Interviewer: The target is the bacterial plasmid stabilization protein ParE: MTAYGLSLAAEDDLRGIWRYTYDTWGAEQADKYFDQIEACCDAVGAGRARYKSFSALPDGVQIHRCERHYIVWLVGERPIIIAILHERMDFVQRLKDRF

The starting binder is this miniprotein: QELTLKELRRRFKREILKEKIAKAESDEELLELAALVTTREGAEVFVEVAEEARRAGDPRAMLYEIAEMLKEKYKGLRQ

Structure prediction before any mutation:
């Protein structure tokens, strides 16, 4: 049981981040980065993450910057993380089929 | 039941290791992969992948020898 859920799309995002970080910086740095991502996700689940809403995103979607990525989730009693996107990605384009 | 992020990370580690073991063309390459194991979790993952390969009939004795060395170095690993 976790304080938040992960969609399959968010799981795929995490897999890509792990592979990229591992291939680029090695296993130790990938672990350190994922420790940071996990802390951010825990904060989302606890309601402690600072968040923004953008007019380009549907109501009920919030976003928080975690290091070099944005965590995107559906609000609710148990938040559902639907994306973890690199800060330079076009969020509107990357999210249009995840709602 | 959804996986925790810790469980997902472990799965990603297994996926990468399985790919690298499958691509290894010599005992020396397997030993190079073993040399990168510096944590208990890394050793656990290696042993799990090696035991899975043994059940699937992988003929490479070096893989199993490495798994035994890691079990001894990190006492308390299952299998």
């Amino acid at each position: 049981m976790t304080a938040y859920g992960l969609s399959l799309a968010a799981e795929d995002d995490l897999r890509g981040i792990w592979r990229y970080t591992y291939d680029t910086w090695g296993a130790e740095q990938a672990d350190k980065y994922f420790d940071q991502i996990e802390a951010c996700c825990d904060a989302v689940g606890a309601g402690r993450a600072r968040y923004k809403s953008f007019s380009a995103l549907p109501d009920g979607v919030q976003i928080h910057r975690c290091e070099r990525h944005y965590i995107v989730w559906l609000v609710g009693e148990r938040p559902i993380i639907i994306a973890i996107l690199h800060e330079r990605m076009d969020f509107v384009q990357r999210l249009k089929d995840r709602f | 039941q959804e996986l925790t992020l810790k469980e997902l990370r472990r799965r990603f580690k297994r996926e990468i290791l399985k790919e690298k073991i499958a691509k290894a063309e010599s005992d020396e390459e397997l030993l190079e992969l073993a040399a990168l194991v510096t944590t208990r979790e890394g050793a656990e993952v290696f042993v799990e992948v090696a035991e899975e390969a043994r059940r699937a009939g992988d003929p490479r004795a070096m893989l199993y020898e490495i798994a035994e060395m890691l079990k001894e170095k990190y006492k308390g690993l299952r299998q």

How does it sit?

Designer: Every structure and outcome here is a computational prediction, with no experimental measurement behind it. The binder's first helix lies across two target helices. Its Leu5 and Phe12 meet a hydrophobic patch including the target's Leu14 and Phe34, with salt bridges around it. Throughout, swapped residues are the binder's, and the partners they touch are the target's.

Interviewer: Take Arg9 to Tyr. What does the arginine touch?

Designer: It rests on Trp18 and Phe34, hydrogen-bonds to Asp31's backbone, and forms salt bridges with Asp31, Asp35 and Glu38. The mutant ranks worse than its parent, the best design so far. Tyrosine packs against Phe34 and bonds to its backbone, but a neutral ring probably cannot satisfy that acidic cluster.

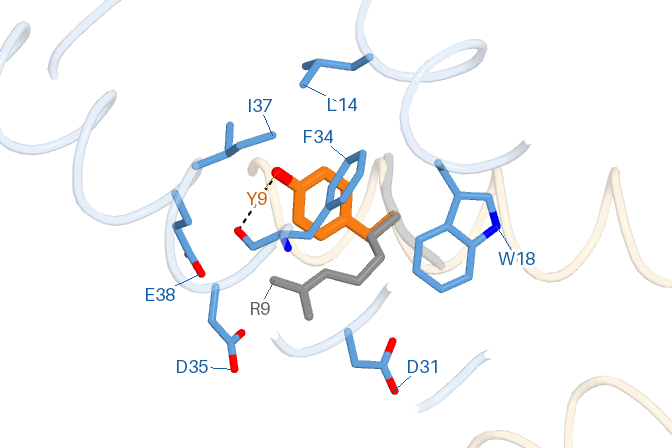
Arg9 to Tyr near Trp18, Asp31, Phe34, Asp35 and Glu38, with the old side chain gray, the new one orange and target residues blue. Dashes in these pictures mark polar contacts in a single prediction; the text follows the consensus of the predictions, so the two can differ.

Interviewer: And Phe12 to Trp?

Designer: Phe12 nestles among Leu14, Arg15, Trp18 and Phe34. The ranking is essentially unchanged, so the parent stays. Tryptophan keeps those partners, suggesting room for a larger aromatic ring.

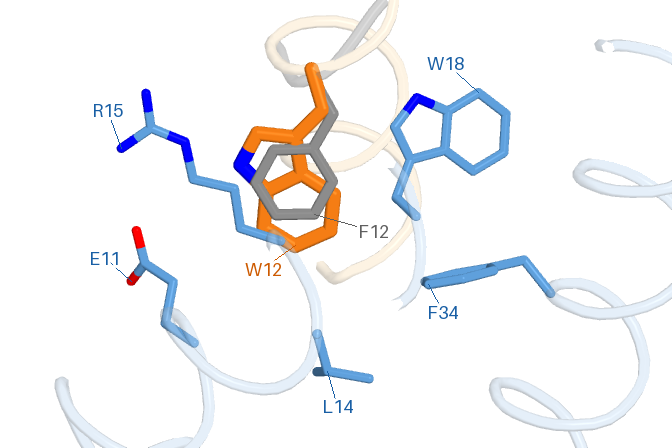
Phe12 to Trp among the target's Leu14, Arg15, Trp18 and Phe34.

Interviewer: What about Leu8 to Val?

Designer: Leu8 leans on Glu11, and shortening it brings a predicted loss. Valine still reaches Glu11, but the binder's Arg9 leaves Trp18, while its Arg11 pairs with Glu11 and nears the like-charged Arg15. Valine suits helices less well, which may explain the shifts.

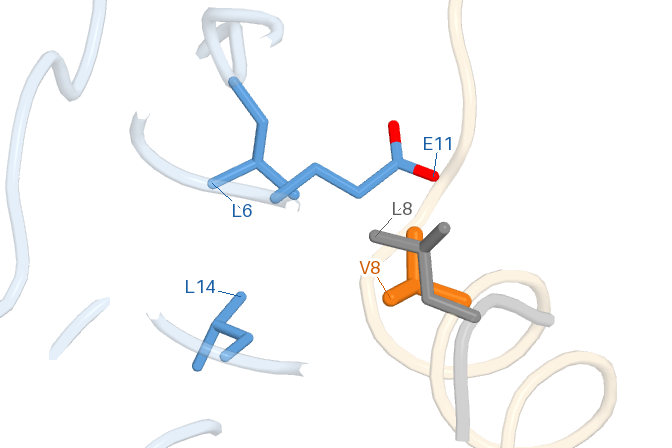
Leu8 to Val beside the target's Leu6, Glu11 and Leu14.

Interviewer: Suppose Phe12 to Leu comes with Glu19 to Lys.

Designer: Phe12 fills the hydrophobic patch, and Glu19 pairs with Arg19. This mutant ranks far worse, with no reliable binding arrangement. Losing the ring or facing arginine with a positive charge could each be responsible.

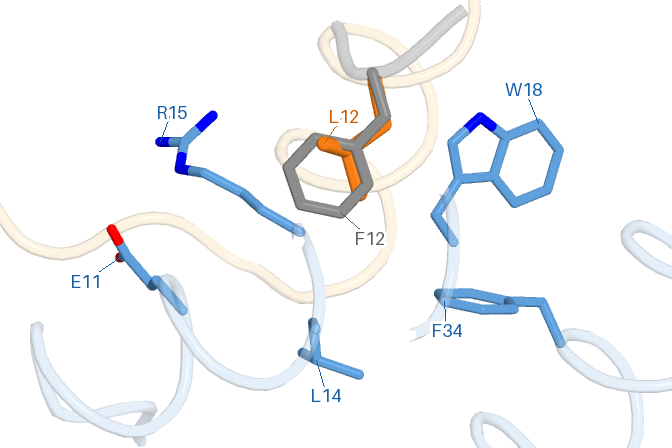
Phe12 to Leu near the target's Leu14, Arg15, Trp18 and Phe34.

Interviewer: How does Glu15 to Lys fare?

Designer: Glu15 lies against Arg15 in a salt bridge. The swap is a predicted loss. Lysine only grazes Arg19, and although the binder's Arg9 gains a bond to Phe34's backbone, this basic stretch of target seems to prefer an acid.

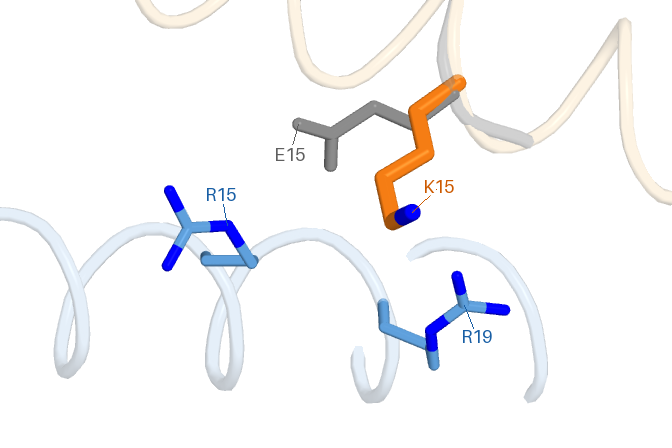
Glu15 to Lys with the target's Arg15 and Arg19.

Interviewer: And Arg9 to Ile plus Glu15 to Ile?

Designer: Those residues pair with the acidic cluster and Arg15, respectively. The predicted loss is large, and the binder's placement becomes uncertain. Removing both sets of salt bridges is the likely cause, though their shares are unknown.

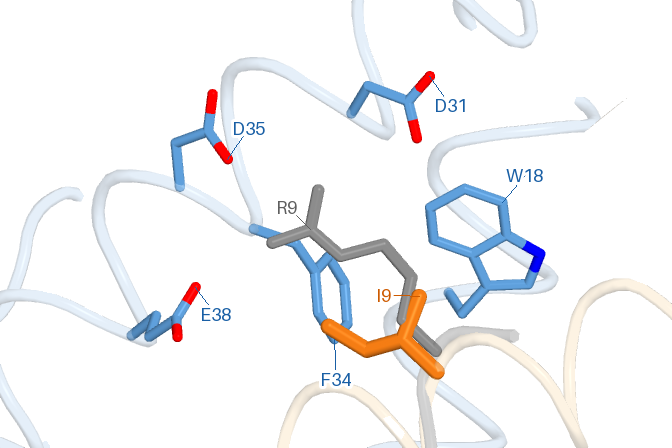
Arg9 to Ile near the target's Trp18, Asp31, Asp35 and Glu38.

Interviewer: What happens with Phe12 to His?

Designer: This changes the ring between Leu14, Arg15, Trp18 and Phe34. It ranks far worse, and no dependable complex emerges. Histidine is smaller and more polar, so with tryptophan tolerated, I infer that the patch wants a large hydrophobic ring.

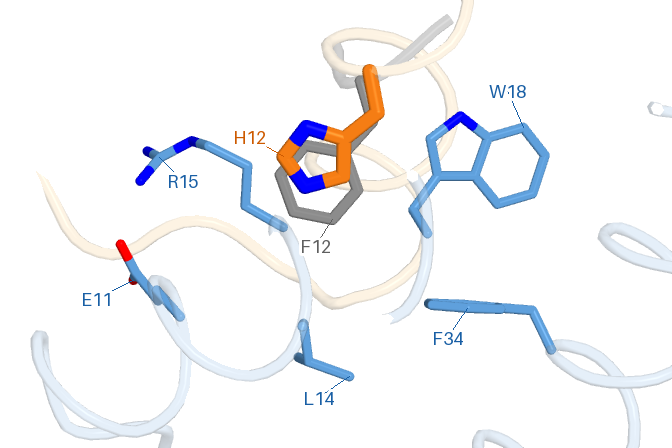
Phe12 to His among the target's Leu14, Arg15, Trp18 and Phe34.

Interviewer: What about Gly42 to Asp?

Designer: Gly42, in the third helix, has no consistent partner. The mutant ranks better and becomes the parent. The contacts don't explain why: aspartate sits near the like-charged Asp31, the binder's Arg11 approaches Arg15, and its Ile16 leaves Trp18 and Arg19. Replacing a flexible glycine might steady the helix.

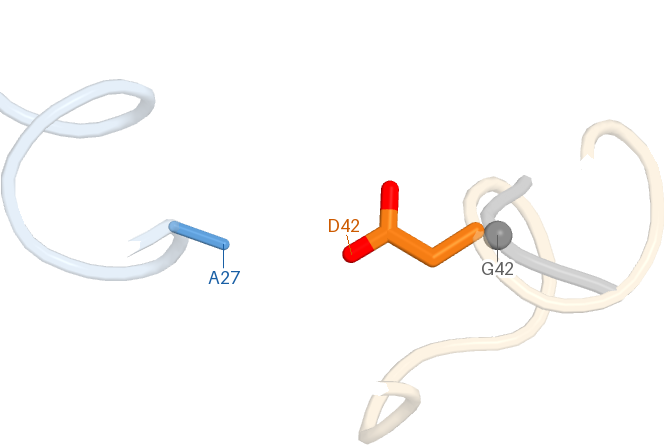
Gly42 to Asp near the target's Ala27.

Interviewer: How about Thr4 to Leu with Leu5 to Ile?

Designer: Thr4, just before the first helix, touches Thr2, while Leu5 now rests on Ile37 and Glu38. Together the swaps give a predicted loss. Leu4 adds contact with Leu6, and Ile5 trades Ile37 for Phe34. The altered branching may fit less well, but neither swap is tested alone.

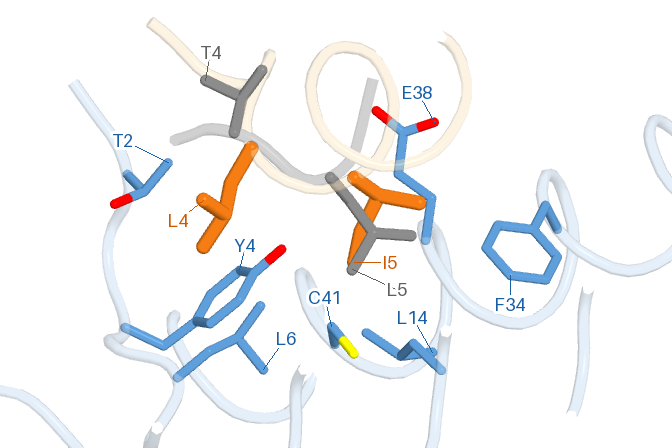
Thr4 to Leu and Leu5 to Ile near the target's Thr2, Leu6, Phe34 and Glu38.

Interviewer: And Arg11 to Leu with Lys13 to Arg?

Designer: Arg11 pairs with Glu11 but sits close to Arg15, and Lys13 touches Trp18 and pairs with Asp31. The result is a predicted gain, and both swaps carry forward. Leu11 just brushes Arg15, while Arg13 keeps lysine's partners. The binder's Asp42 moves from Asp31 to hydrogen-bond with Tyr22, its Thr39 meets Glu28, and its Glu41 nears Asp31. Less repulsion from Arg15 may help, though the credit cannot be divided.

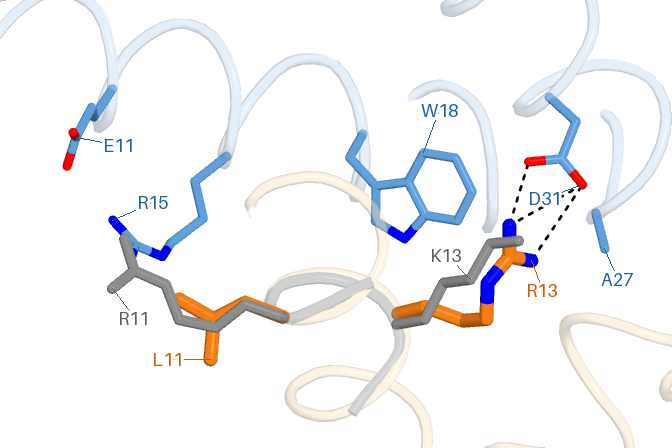
Arg11 to Leu and Lys13 to Arg with the target's Glu11, Arg15, Trp18 and Asp31.

Interviewer: What does Glu41 to Arg do?

Designer: Glu41, in the third helix, faces the like-charged Asp31. The ranking holds about level, and the parent is retained. Arginine does form a salt bridge there, perhaps worth little because the binder's Arg9 and Arg13 already serve that acid.

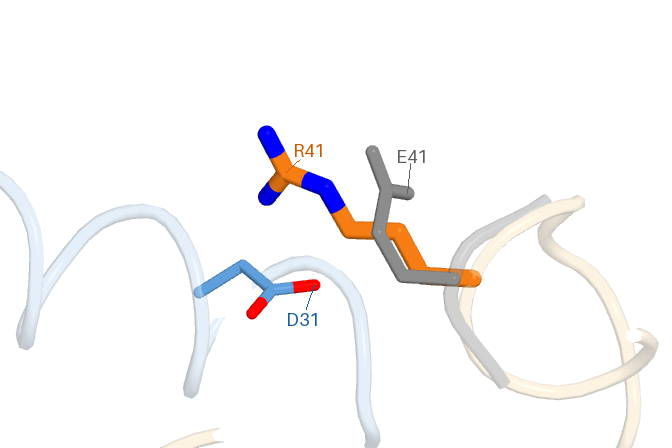
Glu41 to Arg beside the target's Asp31.

Interviewer: And Ile16 to Thr?

Designer: Ile16, on the first helix, rests against Tyr22. This mutant ranks better and takes over as parent. Threonine keeps that contact, and the binder's Leu36, in the second helix, now packs against Tyr22 and Gly26 and forms a backbone-to-backbone hydrogen bond with Ala27. The smaller side chain plausibly lets that helix settle closer.

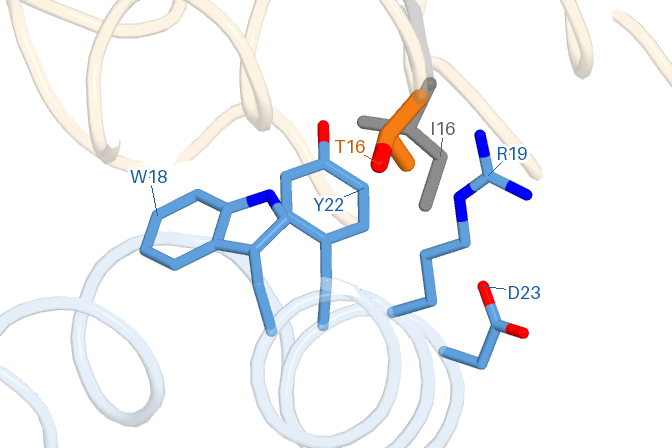
Ile16 to Thr near the target's Trp18, Arg19, Tyr22 and Asp23.

Interviewer: What about Asp42 to Met?

Designer: Asp42 hydrogen-bonds to Tyr22 and lies against it and Ala27. A large predicted loss follows. Methionine scarcely reaches Ala27, and the binder's Leu36 loses its contacts, though its Thr16 gains a bond to Trp18. Aspartate's hydrogen bond probably helps hold this region in place.

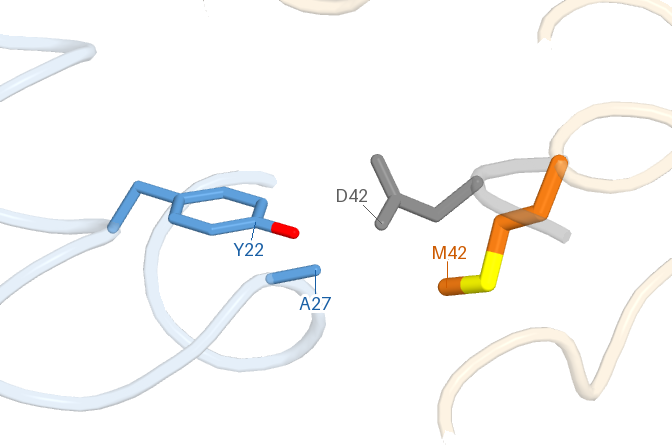
Asp42 to Met with the target's Tyr22 and Ala27.

Interviewer: How does Thr39 to Tyr turn out?

Designer: Thr39, in the loop before the third helix, touches Ala27 and Glu28. The mutant ranks far worse. Tyrosine keeps Glu28 and hydrogen-bonds to Asp31, and the binder's Thr16 bonds to Trp18, but Leu36 again comes away from the target. The bulky ring may prop the surfaces apart.

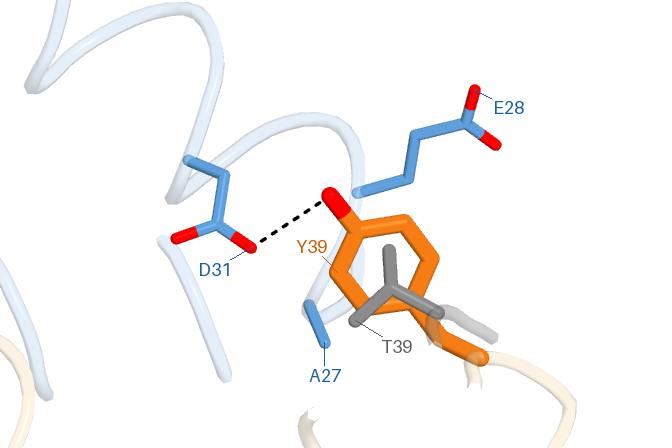
Thr39 to Tyr near the target's Ala27, Glu28 and Asp31.

Interviewer: And Lys20 to Gln?

Designer: Lys20, on the first helix, lies along Tyr22 and pairs with Asp23. Here the predicted loss is large. Glutamine hydrogen-bonds to Asp23, but both it and the binder's Leu36 lose Tyr22. Lysine likely suits the spot by combining a long hydrocarbon stem with a charged tip.

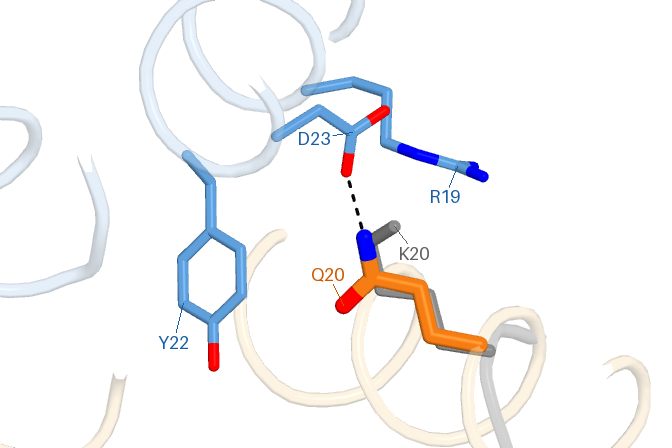
Lys20 to Gln with the target's Arg19, Tyr22 and Asp23.

Interviewer: What about Leu17 to Gln?

Designer: Leu17 only skims Tyr22. The mutant ranks worse. Glutamine's contact is equally faint, yet the binder's Leu36 loses its hold. Leucine may support the binder's own packing, making the effect indirect.

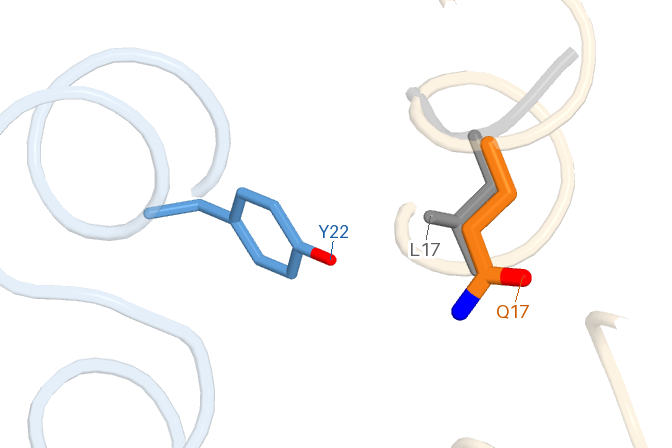
Leu17 to Gln near the target's Tyr22.

Interviewer: Take Leu5 to Arg together with Phe12 to Met.

Designer: Leu5 touches Leu14, Ile37 and Glu38, and Phe12 occupies the neighboring patch. The pair ranks far worse, leaving no trustworthy model of the complex. A charge among hydrophobic residues and a missing ring are both plausible causes.

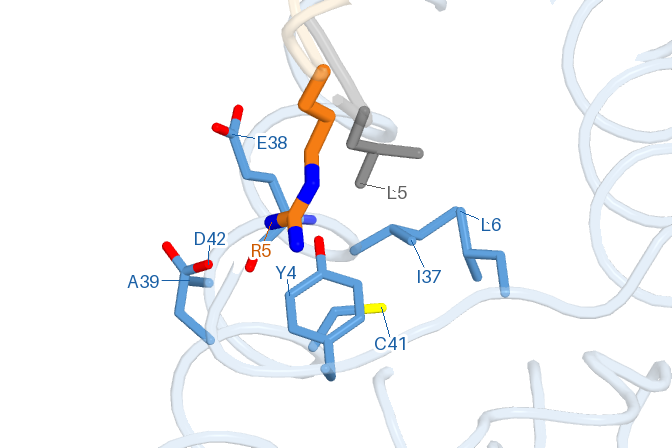
Leu5 to Arg, laid onto the earlier design's pose, near the target's Leu6, Ile37, Glu38 and Cys41.

Interviewer: And Lys20 to His with Asp42 to Val?

Designer: Both original residues touch Tyr22, with Lys20 also pairing with Asp23. That combination brings a large predicted loss. Histidine keeps Tyr22 and hydrogen-bonds to Asp23, but valine finds no stable partner, and the binder's Leu36 detaches. New bonds to Trp18 from the binder's Thr16 and Phe12 backbone apparently cannot compensate, and either swap could be responsible.

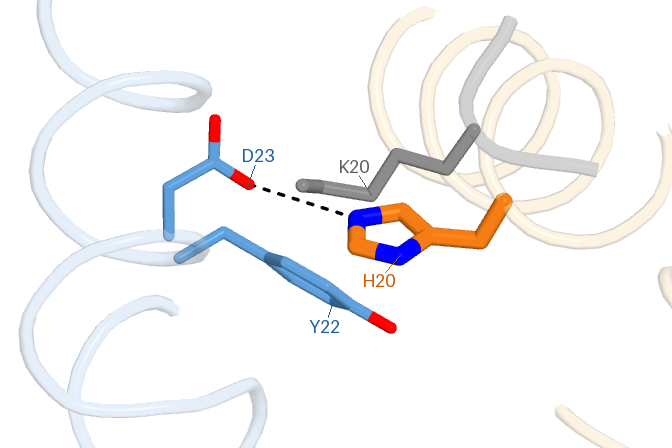
Lys20 to His beside the target's Tyr22 and Asp23.

Interviewer: What about Leu8 to Arg with Thr16 to Phe?

Designer: Leu8 leans on Glu11, and Thr16 on Tyr22. The mutant ranks far worse. Arg8 touches Leu6 and pairs with Glu11, while Phe16 spreads over Arg19, Tyr22 and Asp23. However, the binder's Lys20 loses Tyr22, and its Leu36 loses Gly26 and Ala27. Crowding at position 16 would fit, though Arg8 may contribute.

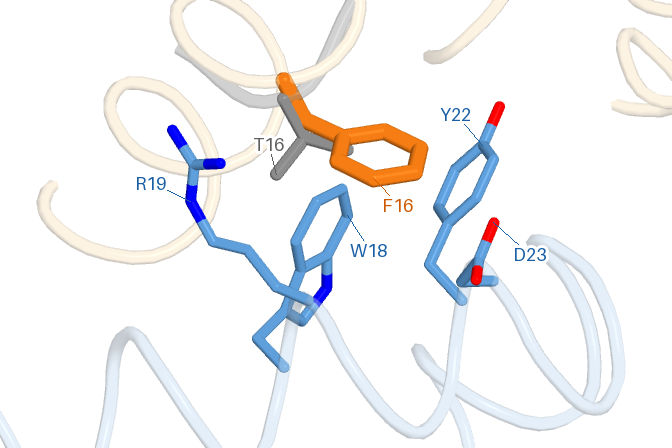
Thr16 to Phe near the target's Trp18, Arg19, Tyr22 and Asp23.

Interviewer: Which design comes out on top?

Designer: The one carrying Gly42 to Asp, Arg11 to Leu, Lys13 to Arg and Ile16 to Thr. It ranks far better than the start, with a confidently predicted interface.

Its sequence is: QELTLKELRRLFRRETLKEKIAKAESDEELLELAALVTTREDAEVFVEVAEEARRAGDPRAMLYEIAEMLKEKYKGLRQ

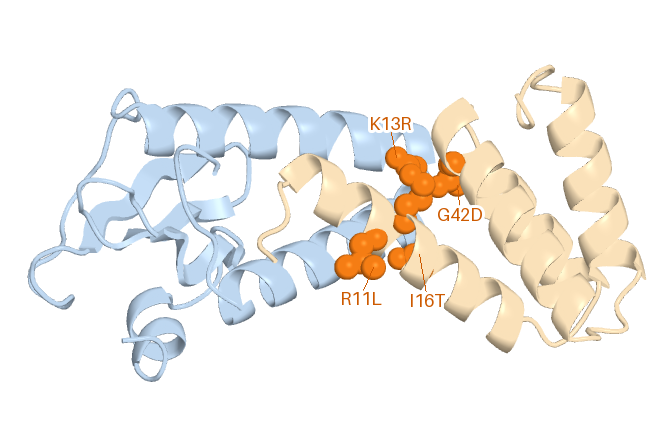
The final complex, with the target pale blue, the binder pale orange and side chains that differ from the start as orange spheres.

Interviewer: So what does this target want?

Designer: On the first helix, the predictions favor a large hydrophobic ring at 12, against the target's Leu14, Trp18 and Phe34, with leucines retained at 5, 8 and 17. They favor complementary charges around it: the binder's Arg9 and Arg13 toward the acidic cluster, Glu15 and probably Glu19 toward the target's arginines, and Lys20 toward Asp23.

Near the target's Tyr22 and Ala27, they favor compact threonines at 16 and 39 and a hydrogen-bonding aspartate at 42, seemingly letting the binder's Leu36 lie close. They disfavor a small polar ring at 12, lost charge pairs at 9, 15 or 20, and bulk that displaces Leu36, even when it adds contacts of its own.